Greasy side chains, exposed backbone and charges of both signs sit close together on this face of the toluene 1,2-dioxygenase system ferredoxin subunit from Granulosicoccus. A binder has to cover the nonpolar parts while offering partners to any polar groups it cuts off from water.

The target sequence: MTTTINDINQAGNHRLVALDELKPGVPYRVLHEGTGILLCLVEGTVHAVHDTCTHEDISLSLGVLCEHRLRCPLHGSQFDIRTGKVLDEPAEADLPVFDVSIVDGWVCI

The starting design, an 88-residue minibinder: PLSPKEIKEKYGIDVQPIEDMTDENFEGLKPDGIELRELENEKGKYQASIYFKSKEGLPYLAAFIKKNKEDFEKLKEIMIEIAEEYIQ

A model of the two together, with the target as the first chain:
Amino acid sequence: MTTTINDINQAGNHRLVALDELKPGVPYRVLHEGTGILLCLVEGTVHAVHDTCTHEDISLSLGVLCEHRLRCPLHGSQFDIRTGKVLDEPAEADLPVFDVSIVDGWVCI
Amino acid sequence: PLSPKEIKEKYGIDVQPIEDMTDENFEGLKPDGIELRELENEKGKYQASIYFKSKEGLPYLAAFIKKNKEDFEKLKEIMIEIAEEYIQ
Repeated sequence: MTTTINDINQAGNHRLVALDELKPGVPYRVLHEGTGILLCLVEGTVHAVHDTCTHEDISLSLGVLCEHRLRCPLHGSQFDIRTGKVLDEPAEADLPVFDVSIVDGWVCI
Repeated sequence: PLSPKEIKEKYGIDVQPIEDMTDENFEGLKPDGIELRELENEKGKYQASIYFKSKEGLPYLAAFIKKNKEDFEKLKEIMIEIAEEYIQ
């Protein structure tokens, strides 16, 4: 039973990183099933967005996070990490957002 | 030192002033220091970013991405030299 449940519902049950590894205001990149996920701890909440900027194939983990605004390091497009919404050019598309939870001190997807 | 426009044209390095950088984003950064970060991204490309403050105290972010590791290593050295010229 656990195998079937875990195989089907791995989202929300998979540990990405211990919460203690996250620093407020510092983006943390993890890989999950071949996809880069960027974890951002802001004001006590962990937000999760796709790690790749929608303008260029660049990891946002080397960018700048100010409050809830994440700035791409290459051309400076900003995104609201709560919603993934693109805030300025040159990017024109929103970042995918992921649902994560905190379970027993772990950030889970 | 070359302007951000000249650097982009000559090397393909993006240099942008970042007024909203915080000390938390530059943990360990000294006022005259350079913080280099690099990784191989999920598309197999190599990227690097340098956070630095110019001698006037203005925070900058310089960044580039390359597919070829040898080109990446060469351009990384150039980017470091550019940042050093800005901070003197």

Nothing here is measured in a lab: the structures are predicted, and each effect is judged by the prediction model's interface score. Each variant is built on the baseline, the best design so far, and compared with it. Residues belong to the binder unless marked as the target's.

## Variant 1: E27D, E38K

Problem: Glu27, in the second helix, forms a salt bridge with target Lys23, and Glu38, in the second strand, grazes target Leu62. What happens when one is shortened and the other reverses charge?

Solution: The variant is far inferior by the score, and the model cannot place it reliably. Aspartate may fall short of the lysine, but neither change is tested alone.

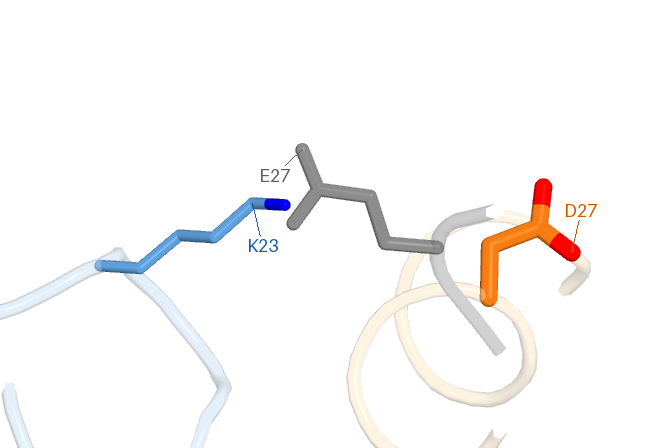
E27D beside target Lys23, with the old side chain gray, the new one orange and the target's residues blue. Only one of the repeated predictions is pictured each time, with dashes for its possible hydrogen bonds; only those that persist from model to model count as bonds in the text.

## Variant 2: E38L, L39I, I65W

Problem: Glu38 skims target Leu62, Leu39 rests against target Ser59 and Leu62, and Ile65, in the fourth strand, meets target Ile58. Do different nonpolar shapes suit them?

Solution: This combination underperforms in silico. Leu38 has no lasting partner, Ile39 keeps leucine's contacts, and Trp65 moves to target Leu74. Gln16 loses its hydrogen bond to target Pro73, suggesting a shifted fit.

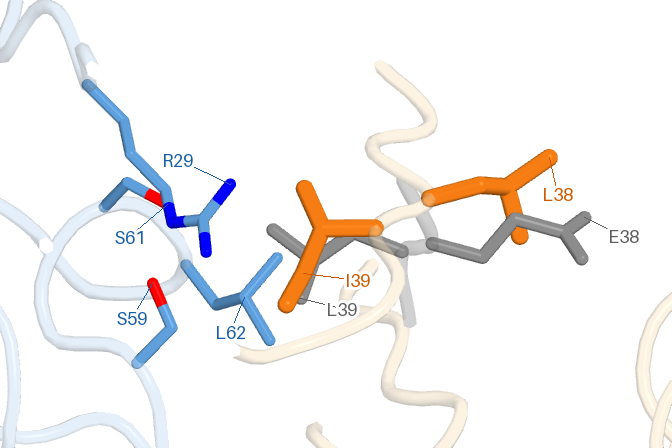
L39I and E38L near target Arg29, Ser59 and Leu62.

## Variant 3: E42A, Q47N, Y51F

Problem: Loop residue Glu42 hydrogen-bonds to target Gly36 and Thr52. In the third strand, Gln47 bonds to the target backbone at Ser59, and Tyr51 at target Leu62 and Gly63. What does trimming them do?

Solution: It is predicted to be very harmful, leaving no dependable binding mode. Each change removes or pulls back a hydrogen-bonding group, a plausible shared cause.

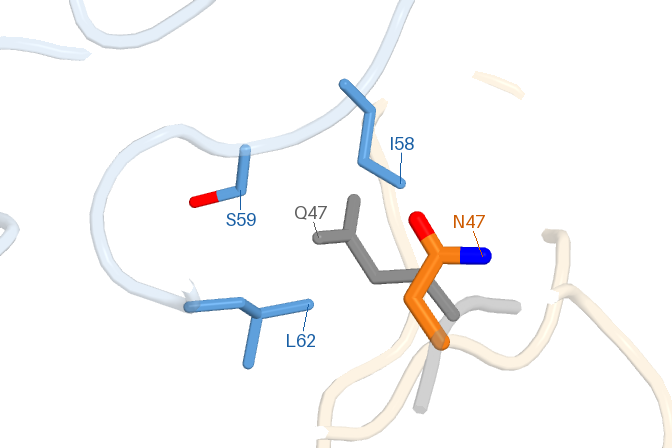
Q47N with target Ile58, Ser59 and Leu62.

## Variant 4: D14S, F26M

Problem: Asp14, in the first strand, touches target Leu74 and hydrogen-bonds to target His75. Phe26, in the second helix, has no regular target partner. How do serine and methionine fare?

Solution: The pair outperforms the start in silico and becomes the baseline. Ser14 bonds to the backbone of target Leu74, and Gln16 gains a bond to that of target Cys72. Met26 stays unengaged, so serine seems the likelier contributor, though it is not isolated.

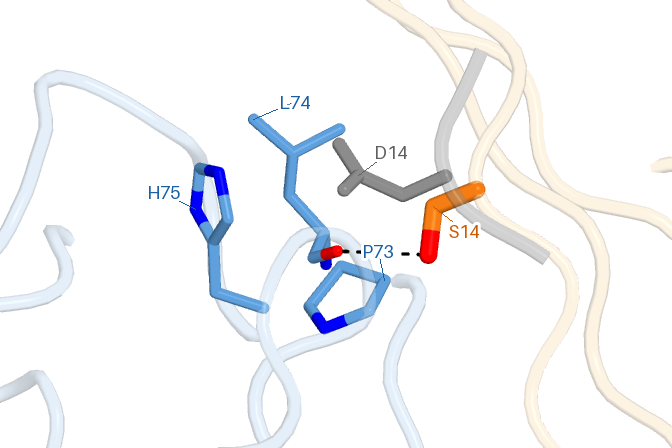
D14S with target Pro73, Leu74 and His75.

## Variant 5: R37Q, E40F, A63V

Problem: In the second strand, Arg37 bonds to the backbone of target Ser61 and leans on target Leu62, while Glu40 brushes target Arg29. Ala63, in the fourth, sits against target Pro73. What comes of less charge and more nonpolar bulk?

Solution: By the score, the result is much inferior. Val63 adds target Leu74 and Phe40 stays peripheral, but Gln37 loses the backbone bond, perhaps for lack of reach.

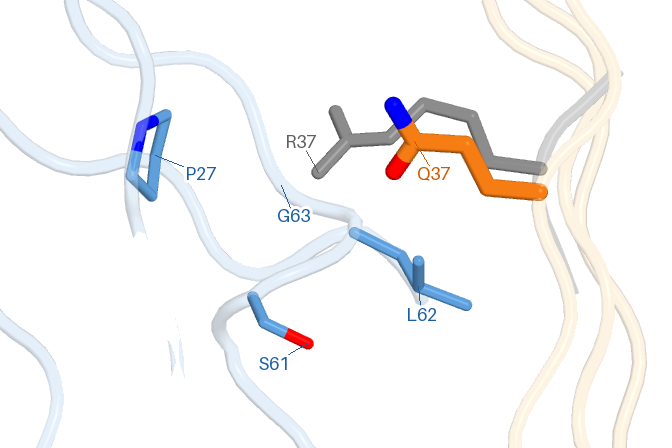
R37Q near target Ser61, Leu62 and Gly63.

## Variant 6: L39Y, Q47I, L61V

Problem: Leu39 covers target Ser59 and Leu62, Gln47 engages target Ile58 and Ser59, and Leu61, in the fourth strand, spans target Gly63, Val64 and Pro73. How does this surface respond to reshaping?

Solution: The variant underperforms badly in silico, and its placement is uncertain. A large ring and side chains that branch near the backbone may fit this surface poorly.

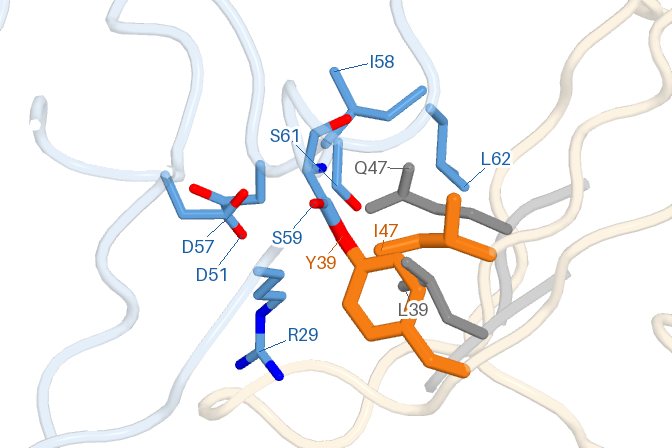
L39Y and Q47I among target Asp57, Ile58, Ser59 and Leu62.

## Variant 7: N41E, E42N, A63L

Problem: Asn41 bonds to the backbone of target Asp57, and Glu42 to target Gly36, His50 and Thr52. What if they swap identities while Ala63, against target Pro73, grows?

Solution: The set is predicted to be harmful. The swapped residues lose those bonds. Leu63 adds target Ile58, Leu62 and Leu74, but Ser14 lets go of target Leu74, so the extra packing may cost polar contacts.

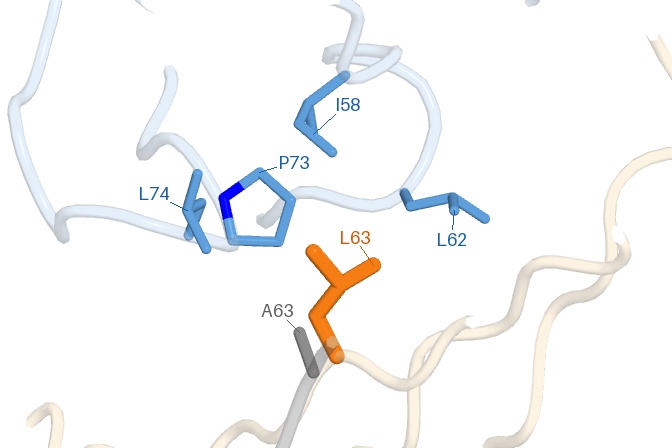
A63L with target Ile58, Leu62, Pro73 and Leu74.

## Variant 8: S14W, D20E, E38F

Problem: Ser14 bonds to target Leu74, loop residue Asp20 forms salt bridges with target Arg69 and Arg71, and Glu38 grazes target Leu62. What follows from enlarging all three?

Solution: The design is far inferior by the score, with no trustworthy complex. Tryptophan could crowd the target loop, or glutamate could misplace the charge; the causes cannot be separated.

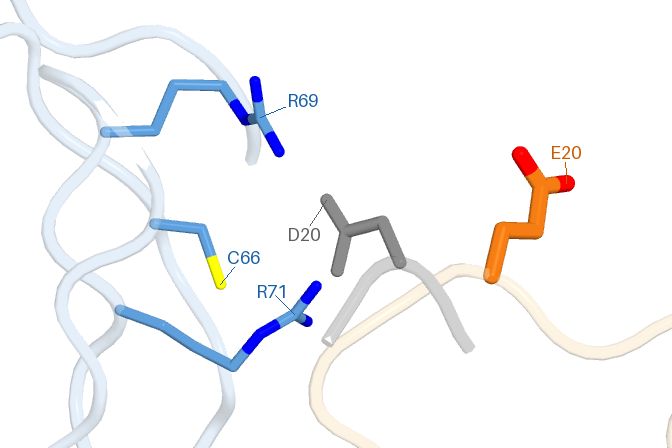
D20E, overlaid on the baseline pose, with target Cys66, Arg69 and Arg71.

## Variant 9: Q16R, D20L, I65L

Problem: Gln16, in the first strand, bonds to the backbone of target Cys72 and Pro73. Asp20 pairs with target Arg69 and Arg71, and Ile65 skims target Asp57 and Leu74. Does a more positive binder suit the site?

Solution: It underperforms in silico. Leu65 settles against target Asp57 and Ile58, but Leu20 cannot form salt bridges and Arg16 lies near target Arg71. Attraction has probably given way to repulsion.

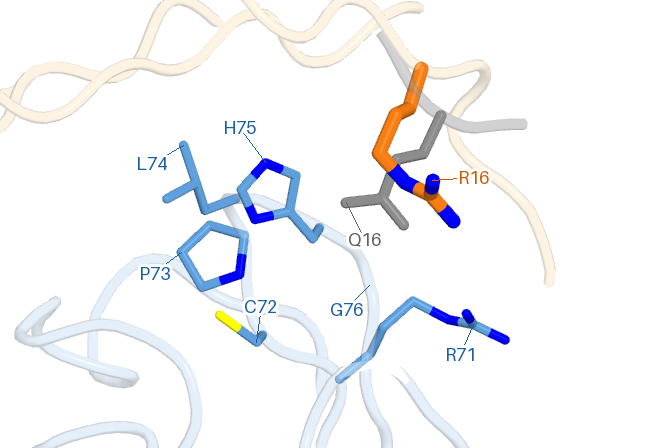
Q16R beside target Arg71, Cys72 and Pro73.

## Variant 10: T22K, N25E, Q47M

Problem: Loop residue Thr22 has no consistent contact, Asn25 in the second helix brushes target Cys66, and Gln47 touches target Ile58 while bonding to target Ser59. What do new charges and a methionine bring?

Solution: Together they are predicted to be helpful, and all carry forward. Met47 lies across target Ile58, Ser59 and Leu62. Glu25 rests against target Cys66 and Glu67, where Lys22 may soften the repulsion. Broader packing plausibly outweighs the hydrogen bonds lost at positions 41, 42 and 47.

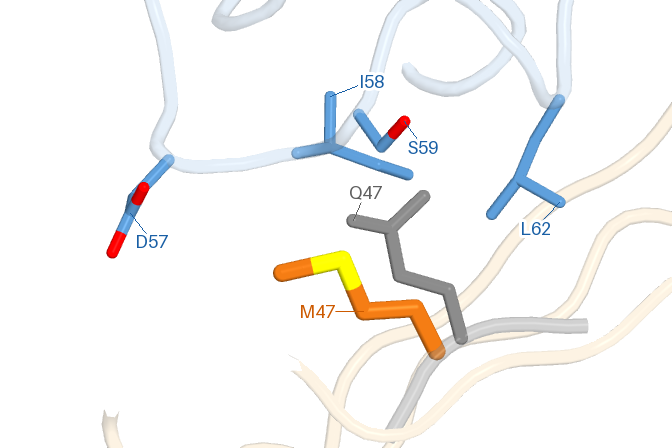
Q47M with target Asp57, Ile58, Ser59 and Leu62.

## Variant 11: L29Q, R37W, F64T

Problem: Leu29, in the second helix, meets target Val64. Arg37 now only skirts target Ser61 through Gly63, and Phe64 grazes target Leu74. What if their polarities are switched?

Solution: The prediction is severe harm, without a credible docking arrangement. Tryptophan may be too bulky, or losing Leu29 and Phe64 may loosen the binder's own fold.

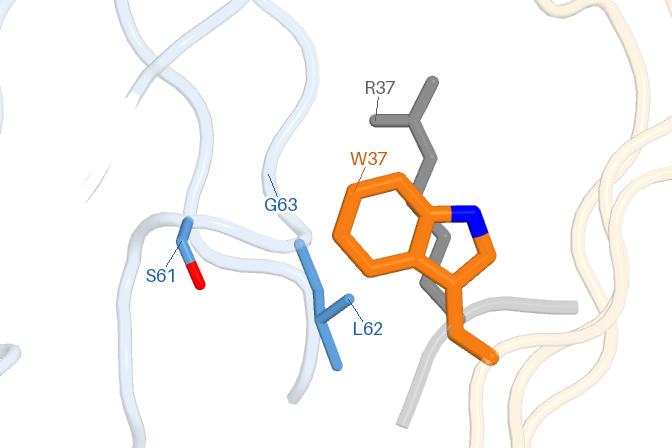
R37W near target Ser61, Leu62 and Gly63.

## Variant 12: M47Q, A48W, A63M

Problem: Met47 covers target Ile58, Ser59 and Leu62, Ala48 just reaches target Leu62, and Ala63 meets target Pro73. How does restoring glutamine work alongside enlarging the alanines?

Solution: The variant underperforms by a wide margin in silico. Gln47 bonds to the target backbone but gives up target Leu62, Trp48 adds little, and Met63 loses target Pro73. The new hydrogen bonds apparently do not repay the lost packing.

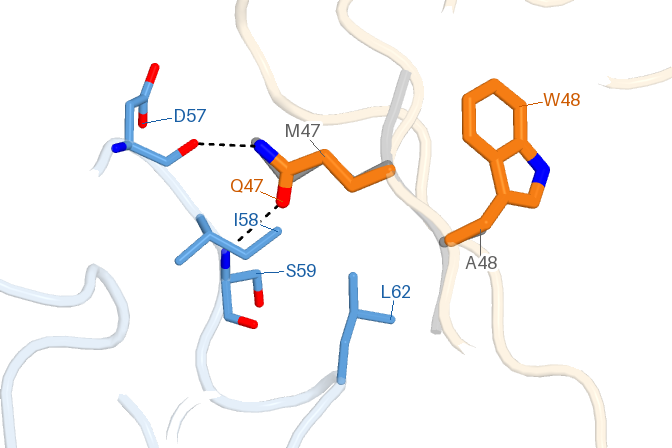
M47Q and A48W with target Asp57, Ile58, Ser59 and Leu62.

## Variant 13: L29E, R37L, L39D

Problem: Leu29 touches target Val64, Arg37 skirts target Ser61 through Gly63, and Leu39 lies against target Ser59 and Leu62. How does a more acidic face perform?

Solution: It is greatly inferior by the score, and no reliable complex emerges. Pressing carboxylates against nonpolar side chains strips away their water, a likely penalty here.

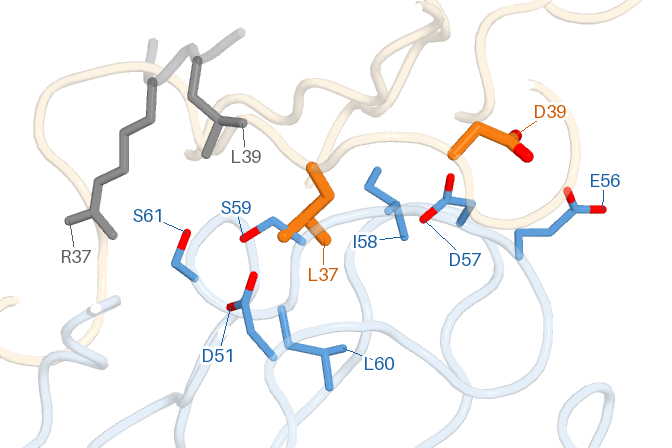
L39D and R37L, overlaid on the baseline pose, near target Asp57, Ser59 and Ser61.

## Variant 14: L29D, E38M, E42I

Problem: Leu29 contacts target Val64, Glu38 brushes target Leu62, and Glu42 now forms a salt bridge with target Arg29. What if acidic and nonpolar character trade places?

Solution: The trade is predicted to be harmless but no gain, so the baseline stays. Asp29 disengages, Met38 remains marginal, and Ile42 lies along target Arg29. New contacts, including a backbone bond between Glu25 and target Glu67, may offset the losses.

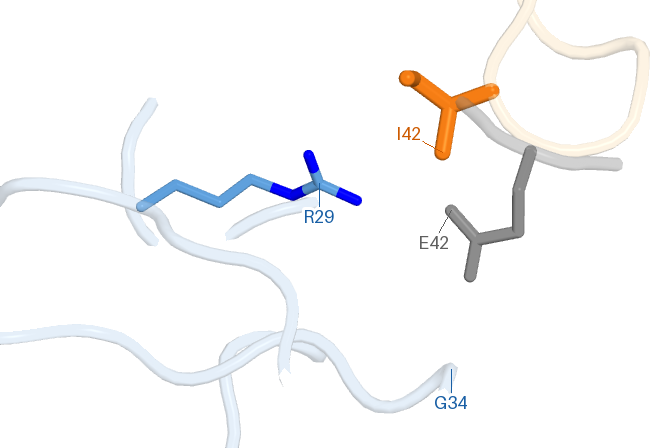
E42I with target Arg29 and Gly34.

## Variant 15: S14R, Q16M, I18Y

Problem: In this baseline Ser14 lightly touches target Leu74, Gln16 bonds to target Cys72 and Pro73, and loop residue Ile18 leans on target Arg71. Does this stretch favor larger side chains?

Solution: These prove inferior by the score. Arg14 bonds to the backbone of target His75, but Met16 trades its bonds for contact with target Gly76, and Tyr18 merely grazes target Cys66. Losing glutamine's amide probably contributes.

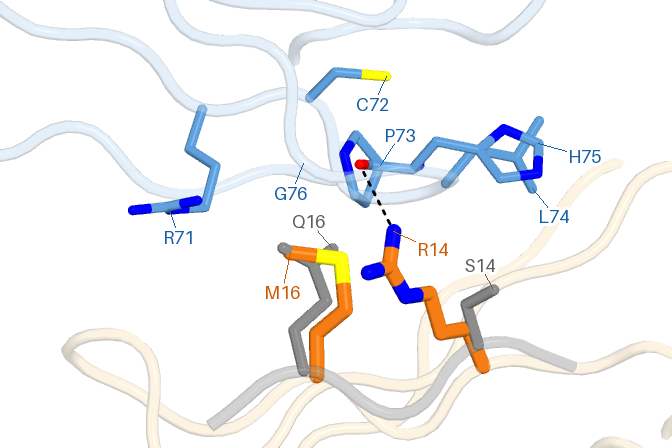
Q16M and S14R along target Arg71 through Gly76.

## Variant 16: K30T, Y51T, K66G

Problem: Loop residues Lys30 and Lys66 make no persistent target contact, and at this stage neither does Tyr51. Does shrinking them matter?

Solution: The variant is superior by the score and becomes the baseline. Of the three, only Thr51 reaches the target, faintly, at its Val64. Elsewhere Ile18 gains target Val64 and Leu29 gains target Val26. The binder may sit more snugly, but the changed residues' own contacts do not explain the gain.

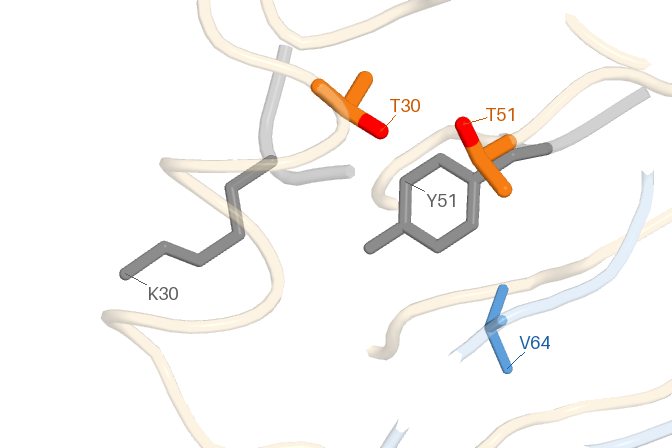
Y51T and K30T with target Val64.

## Variant 17: E25M, G66K

Problem: Glu25 touches target Cys66 and bonds to the backbone of target Glu67, close to that residue's negative charge. Gly66 has no target partner. What comes of removing the acid and restoring lysine?

Solution: In silico, the design underperforms heavily and cannot be docked with confidence. Glu25's contacts may outweigh the repulsion, or glycine may allow a useful loop shape.

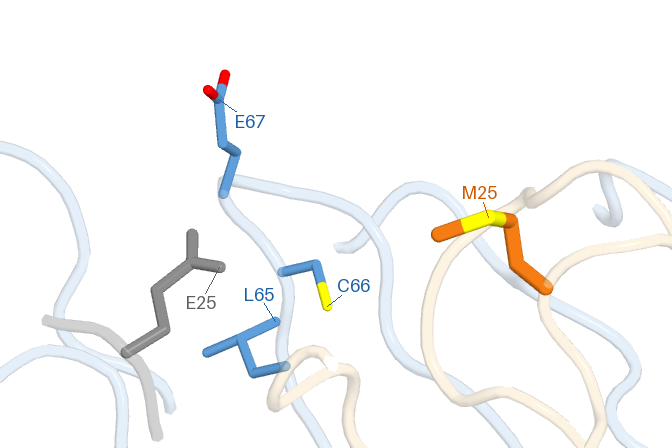
E25M, overlaid on the baseline pose, with target Leu65, Cys66 and Glu67.

## Variant 18: K8T, S14L

Problem: Lys8, in the first helix, does not engage the target, while Ser14 again bonds to the backbone of target Leu74. How do threonine and leucine compare?

Solution: They are about level by the score and are not kept. Thr8 stays unengaged, and Leu14 nestles against target Leu74 and His75, which may compensate for the missing hydrogen bond.

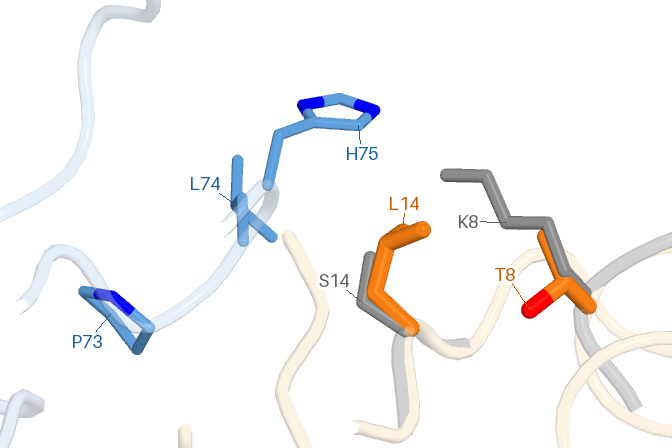
S14L and K8T with target Pro73, Leu74 and His75.

## Variant 19: M47K, A63Y

Problem: Met47 spans target Ile58, Ser59 and Leu62, and Ala63 abuts target Pro73. What do a charge and a ring do here?

Solution: The pair is predicted to be harmful. Lys47 keeps only glancing contacts. Tyr63 spreads over target Ile58, Leu62, Pro73 and Leu74, but Ser14 loses target Leu74, as it does with Leu63. Bulk here may displace neighboring contacts.

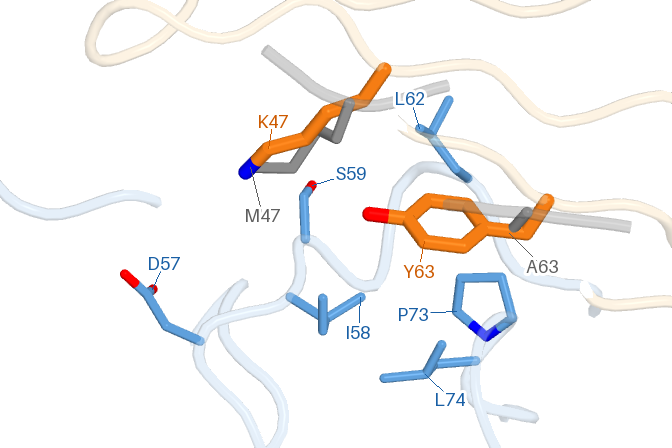
A63Y and M47K among target Ile58, Leu62, Pro73 and Leu74.

## What the target asks of a binder

The best design is variant 16, far superior to the start by the score and with a confidently predicted interface. It carries D14S, T22K, N25E, F26M, K30T, Q47M, Y51T and K66G.

Its sequence: PLSPKEIKEKYGISVQPIEDMKDEEMEGLTPDGIELRELENEKGKYMASITFKSKEGLPYLAAFIGKNKEDFEKLKEIMIEIAEEYIQ

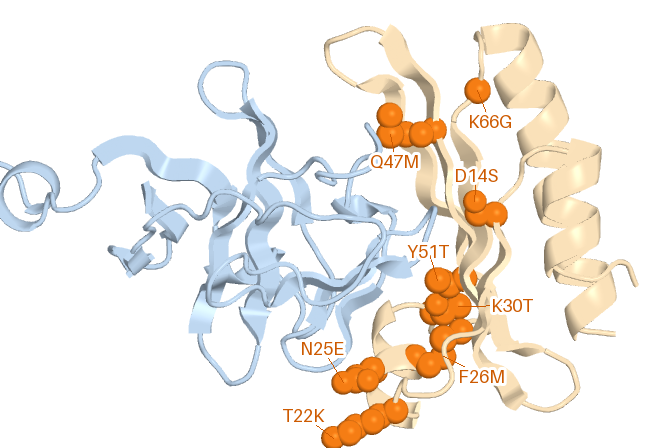
The final complex, with the target pale blue, the binder pale orange and side chains that differ from the start as orange spheres.

Because the changes come in groups, preferences at single positions are inferences. The predictions favor a nonpolar center of moderate bulk: Leu39, Met47, Leu61, Ala63 and Ile65 over the target's Ile58, Ser59, Leu62, Val64, Pro73 and Leu74. Flexible methionine suits position 47, and every variant that enlarges Ala63 underperforms, even when it adds contacts. Ile18 and Met21 extend the cover around target Val64.

Around that center, they favor side chains that hydrogen-bond to the target's backbone: Gln16 at target Cys72 and Pro73, Arg37 at target Ser61 through Gly63, and Glu25 at target Glu67. Opposite charges complete the modelled rim, with Asp20 facing target Arg69 and Arg71, Lys22 facing target Glu67, and the untested Lys43 and Lys45 facing target Asp57.

Position 14 accepts serine or leucine, and positions 29, 38 and 42 show some latitude. The predictions argue against bulk at 63, charge at 39 or 47, a positive side chain beside target Arg71, and replacing Gln16, Asp20 or Arg37.